User: What surface does this minibinder cover on its target, a Drosophila SKP1 component POZ domain-containing protein?

Target: MPMIKLQSSDMEIFEVDIEVAKCSGTIKTMLESSAVEEDENAVVPVLNVDSTILRKVLTWASHHRYDPQPTEEDESIERRREMIRPWDAHFINVDQGTLFQLILAANYLDMKGLLLLTCKATANIIKGKTPEEICKAFNIQKDPPAAEEK

Starting binder: NSDDEEAIAEDMEIAKYFKKFLKYAKKLAKKAIKRFKKGDFSEEMLEYGRKVLLLIQALNIFYKVQLKILGEEPDEEAIEAQEVIEELARFLQ

Computed backbone of the complex, before any changes:
Amino acid sequence: MPMIKLQSSDMEIFEVDIEVAKCSGTIKTMLESSAVEEDENAVVPVLNVDSTILRKVLTWASHHRYDPQPTEEDESIERRREMIRPWDAHFINVDQGTLFQLILAANYLDMKGLLLLTCKATANIIKGKTPEEICKAFNIQKDPPAAEEK
Amino acid sequence: NSDDEEAIAEDMEIAKYFKKFLKYAKKLAKKAIKRFKKGDFSEEMLEYGRKVLLLIQALNIFYKVQLKILGEEPDEEAIEAQEVIEELARFLQ
């Protein structure tokens, strides 16, 4: 029931269940080291995640809020090899740019389950490809733009 | 156990693959840094730098995750990549 306000890097406010927000180890730590939980008007800034990505992150966290948190033992090869569940497969069916932004967000927010999901998806995409092929998929030229002469 | 051994071998191969990609991304990032040091902050160059930063950051995270799966700490490649990431980021923000 308790709600908290998160602010994206592009200044959008998200009001979410505090337990959804606590799926982020980073946000959980911020809340435990301050009185923010007692101030319903407090806004927790998420400085490195824009609103588009934060919306997706919170969608994932809301779906997984009651899942057991992974431990180092849960990161075993067997957990790594598990089939991606149907909901997660649909969730992670995104363009490669969004996928990489989700990886950065999961790492920044300390969301181990989301990080594992994005790693599985990325490994599937890049398997058997050259670095040049991957750069092409992300619209990155191998050389910087030509310098403008004036 | 033989399934475990195959999975470990596959994880080692994936780690080597991410390392190869990380080395490539590091070269791209160093090219961008060199252009920024020469004062080229055109919008095209800034966009290129942002894309390369996203790429090298994501690959470094993946590489470190694969090392952790193998029970390893970040190696010199991951450490150097992080230094390049920080330098490139300073030019972009």

Advisor: Its first two helices cover a largely hydrophobic helical face, including target Phe100, Leu104 and Ile126, and continue along the target's C-terminal tail. All structures and binding effects here are computed, and only experiments could confirm them.

User: In binder helix 1, Tyr17 rests on target Ile126 and hydrogen-bonds to the backbone there and at Lys129. What does Tyr17Asp do?

Advisor: It brings a predicted gain and becomes the incumbent, the design that further changes build on. Asp17 loses those hydrogen bonds and only grazes target Ile126, so the contacts don't explain the improvement.

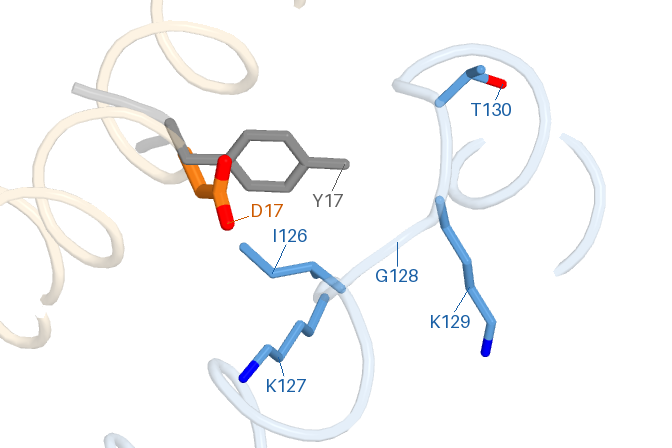
Tyr17Asp near target Ile126 and Lys129, with the old side chain gray, the new one orange and target residues blue. Dashes in these pictures mark polar contacts in a single prediction; the text follows the consensus of the predictions, so the two can differ.

User: What about Phe21His with Met45Leu and Leu59Phe in helix 2? Phe21 touches target Ile126, Lys129, Thr130, Pro131 and Ile134, Met45 meets target Pro144, and Leu59 has no consistent partner.

Advisor: A predicted gain makes this variant the incumbent. His21 keeps target Ile126, Pro131 and Ile134, Leu45 skims the tail, and Phe59 reaches target Phe100, Ile126 and Ile134. The Phe59 ring may fill hydrophobic space, though no change can be credited alone.

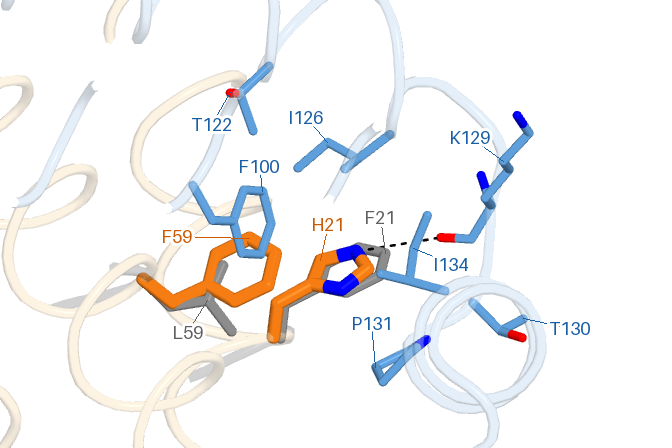
Phe21His and Leu59Phe with target Phe100, Ile126, Pro131 and Ile134.

User: And Lys20Gln, Tyr24Leu and Leu28Phe? Along helix 1, Lys20 meets target Pro131, Tyr24 covers target Pro131, Glu132 and Cys135, and Leu28 touches target Lys142.

Advisor: The prediction is a loss, so the incumbent stays. Phe28 adds target Cys135 and Ile140, but Leu24 retains only Pro131, which Gln20 hardly reaches. Giving up the broad tyrosine ring could be responsible.

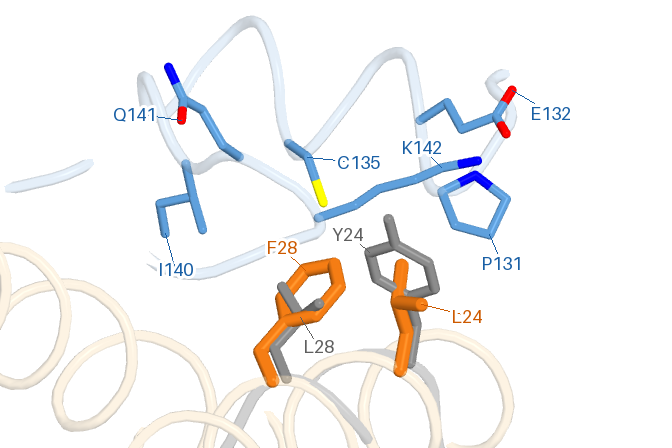
Leu28Phe and Tyr24Leu with target Pro131, Cys135 and Lys142.

User: What if that lysine beside target Pro131 changes alone, as Lys20Arg?

Advisor: Predicted binding holds level, and Lys20 stays. Arginine also lies against target Pro131, so one long, positive side chain apparently serves like the other.

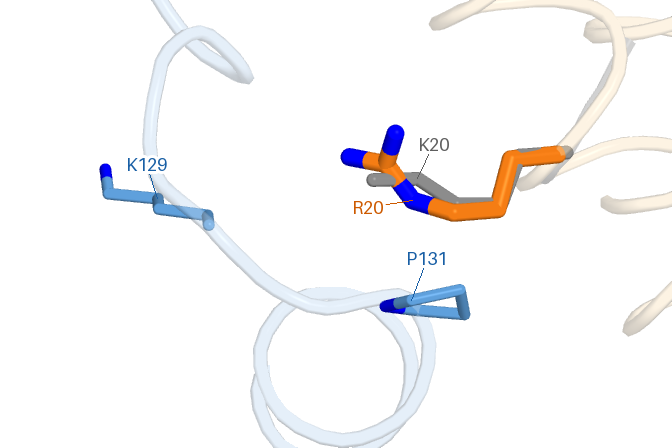
Lys20Arg beside target Lys129 and Pro131.

User: How do Leu45Phe, Tyr48His and Ala58Tyr fare in helix 2? Leu45 brushes target Pro144 and Pro145. Tyr48 spans both, plus target Ile140, Gln141 and Asp143, and hydrogen-bonds to the Gln141 backbone. Ala58 faces target Phe100.

Advisor: They cause a large predicted loss and are dropped. Phe45 and His48 touch only target Pro144, while Tyr58 meets target Phe100, Ile103 and Thr122. Lost tail contacts, crowding at binder position 58, or both may be to blame.

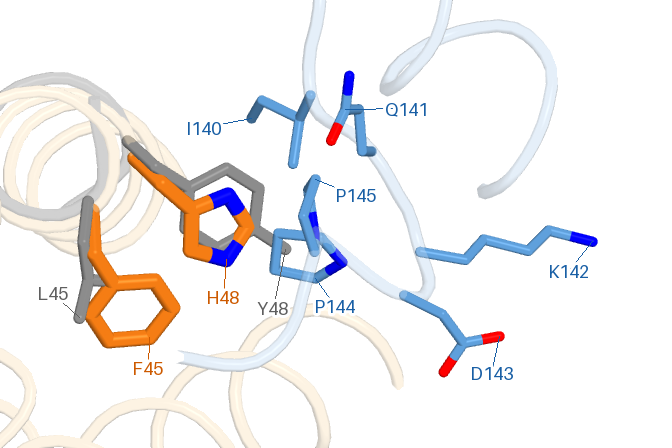
Tyr48His and Leu45Phe along target Ile140 through Pro145.

User: Leu54, in helix 2, lies against target Phe100 and Leu104. What happens with Leu54Phe?

Advisor: This variant takes over as incumbent with a predicted gain. Phe54 keeps both partners and adds target Gln101 and Phe138. The larger ring probably covers this hydrophobic patch more fully, bridging the target's phenylalanines.

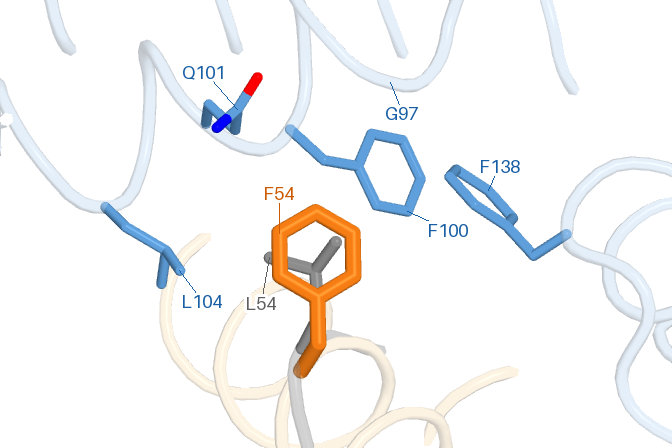
Leu54Phe with target Phe100, Gln101, Leu104 and Phe138.

User: What of Ile14Leu, Leu45Lys and Gln57Arg? Ile14 in helix 1 touches target Ala123, while in helix 2 Leu45 skims the tail prolines and Gln57 grazes target Leu104.

Advisor: Together they give a predicted loss and are set aside. Leu14 and Arg57 keep similar contacts, and Lys45 meets target Pro144 and hydrogen-bonds to the Pro145 backbone. The cost may lie elsewhere: binder Phe18 loses target Ala123, and binder Lys31 loses its hydrogen bond to target Lys142.

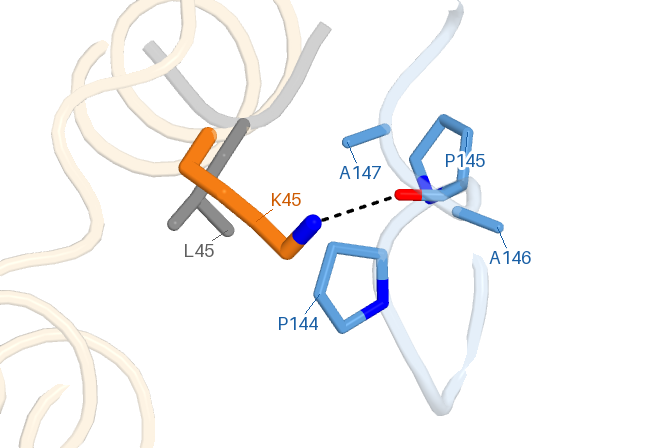
Leu45Lys beside target Pro144 and Pro145.

User: And Ala7Asn, Leu45Gln and Leu55Phe? Ala7 in helix 1 meets target Arg81, Leu45 still skims the tail, and Leu55 in helix 2 touches target Phe138 and Ile140.

Advisor: Neither gain nor loss is predicted, so the incumbent stands. Phe55 adds target Phe100, Ile134 and Cys135, and Gln45 hydrogen-bonds to the target's Pro145 backbone. However, Asn7 has no lasting contact and binder Lys68 loses a salt bridge to target Glu75, so the effects may cancel.

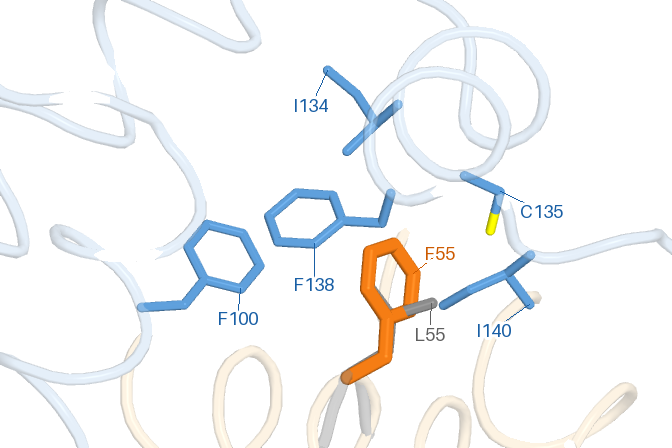
Leu55Phe among target Phe100, Ile134, Phe138 and Ile140.

User: Early in helix 1, Asp4 forms a salt bridge with target Arg81 but sits near the like-charged Glu78. Does Asp4Thr matter?

Advisor: The prediction scarcely moves, and Asp4 remains. Thr4 has no regular partner, perhaps shedding an attraction and a repulsion of similar size.

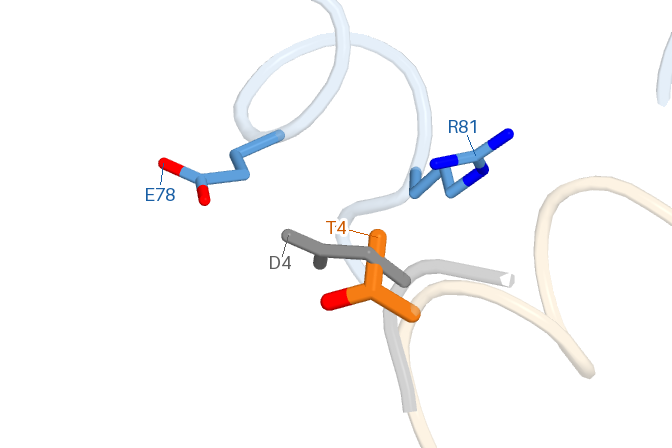
Asp4Thr near target Glu78 and Arg81.

User: What about Ile14Trp, Phe62Ile and Gln66Leu? Ile14 meets target Ala123. In helix 2, Phe62 contacts target Phe100, Ile103, Cys119 and Thr122, and Gln66 brushes that cysteine.

Advisor: It is a predicted tie, and none is kept. Trp14 adds target Lys120 and Leu66 settles against target Cys119, while Ile62 loses target Phe100. New packing may offset the missing aromatic contact.

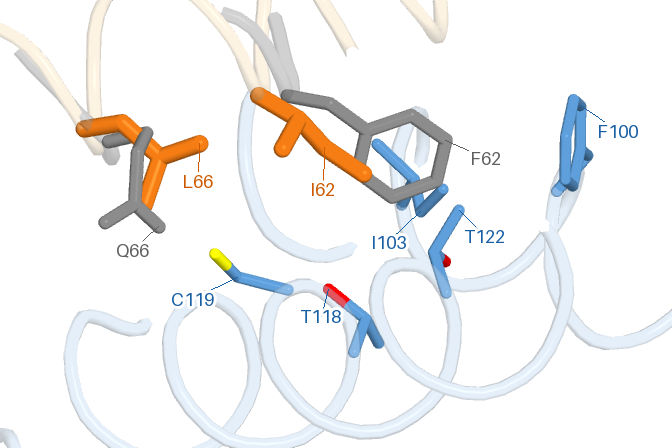
Phe62Ile and Gln66Leu with target Phe100, Ile103, Cys119 and Thr122.

User: Ile61, in helix 2, touches target Ile103, Leu104 and Asn107. How does Ile61Thr compare?

Advisor: Predicted binding is about the same, leaving Ile61 in place. Thr61 lets go of target Leu104, but binder Gln57 now leans on it, which may compensate.

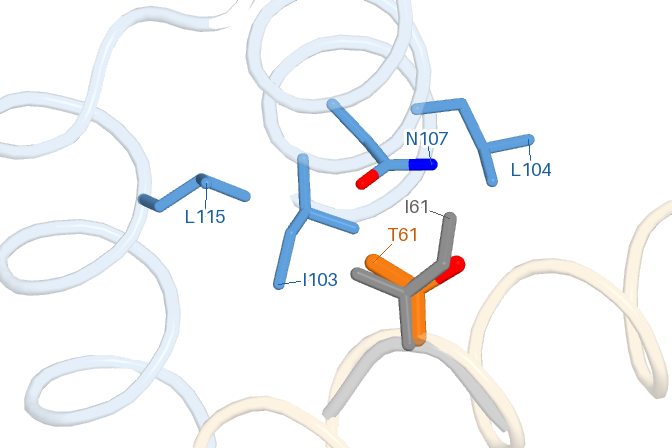
Ile61Thr with target Ile103, Leu104 and Asn107.

User: And Ala58Val alone, where alanine faces target Phe100?

Advisor: A loss is predicted, so alanine stays. Val58 adds target Ile103 and Leu104, yet binder Leu55 loses target Phe138 and binder Ile69 loses target Leu116. Extra bulk probably disturbs how the helix sits, which also fits the variant containing Tyr58.

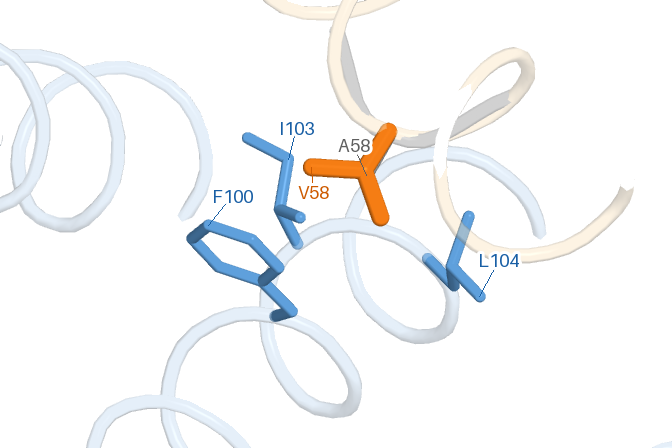
Ala58Val facing target Phe100, Ile103 and Leu104.

User: Near the start of helix 2, Glu44 rests against target Pro145. What does Glu44Pro do?

Advisor: It is neutral in the prediction and is not adopted. Pro44 keeps that contact, and may be tolerated because a helix's first turn can often do without a backbone amide hydrogen.

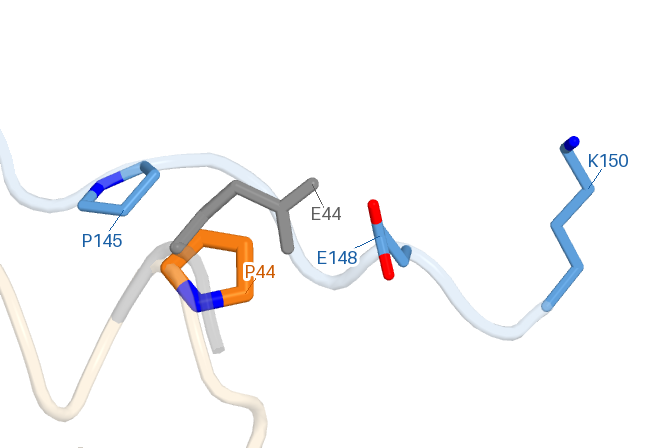
Glu44Pro near target Pro145, Glu148 and Lys150.

User: What about Leu28Glu, where leucine touches target Lys142?

Advisor: No clear predicted difference emerges, so Leu28 remains. Glu28 hydrogen-bonds to the backbone of target Asp143 but approaches its negative charge, possibly an even trade.

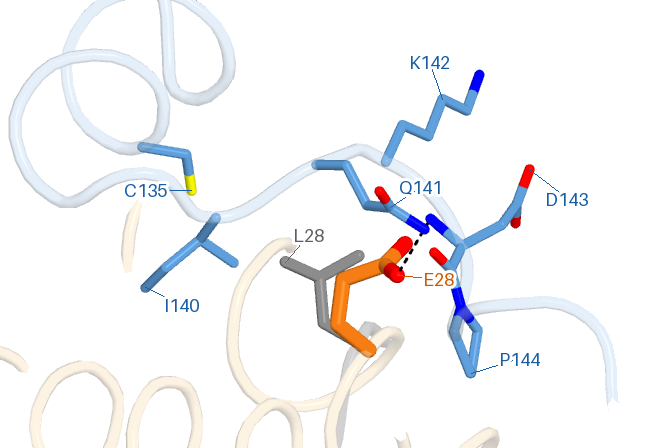
Leu28Glu beside target Lys142 and Asp143.

User: Ile69, late in helix 2, touches target Arg80 and Leu116, and its backbone hydrogen-bonds to that arginine. How does Ile69Pro fare?

Advisor: The result is a predicted loss, and the incumbent holds. Pro69 still touches target Arg80 but loses the hydrogen bond and target Leu116. Proline this far along a helix may also distort it.

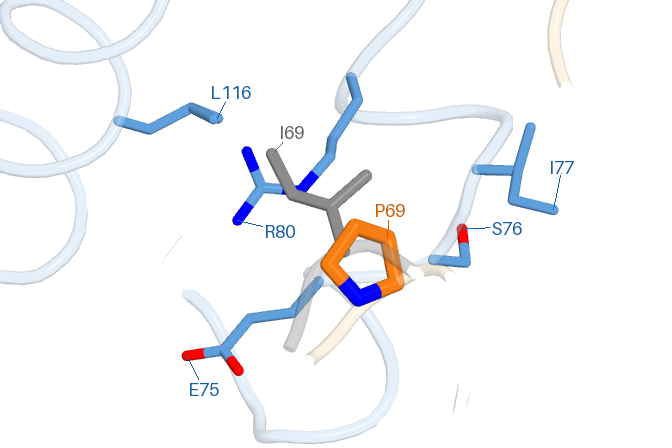
Ile69Pro with target Arg80 and Leu116.

User: Which design is best overall?

Advisor: The incumbent carrying Tyr17Asp, Phe21His, Met45Leu, Leu54Phe and Leu59Phe, a large predicted gain over the start.

Final binder: NSDDEEAIAEDMEIAKDFKKHLKYAKKLAKKAIKRFKKGDFSEELLEYGRKVLFLIQAFNIFYKVQLKILGEEPDEEAIEAQEVIEELARFLQ

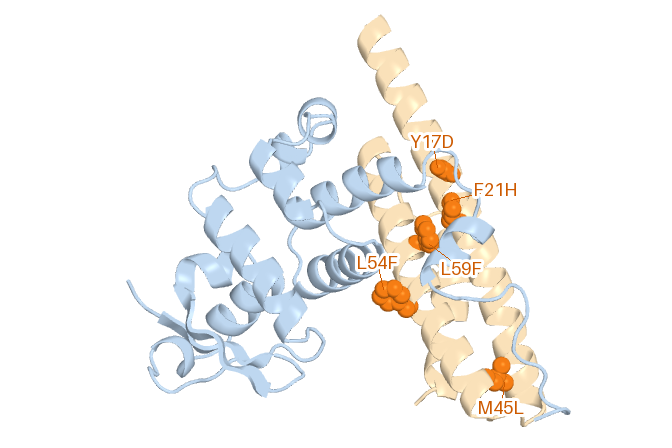
The final complex, with the target pale blue, the binder pale orange and side chains that differ from the start as orange spheres.

User: What does this target want from a binder?

Advisor: The predictions favor aromatic side chains on its hydrophobic face: binder Phe54, Phe59 and Phe62 around target Phe100, with Phe18 and His21 against target Ile126. Of these, only Phe54 has its benefit isolated. They also favor a small alanine at binder position 58 and aspartate over tyrosine at 17.

Binder Tyr24 and Tyr48 appear worth keeping for their broad contacts, although that evidence comes from combined changes. Binder Lys31, Arg35 and Lys51 supply hydrogen bonds to the tail's backbone, while positions 4, 20, 28, 44 and 61 each tolerate a substitution. The predictions argue against bulk at 58, proline at 69, and assuming that added contacts alone mean tighter binding.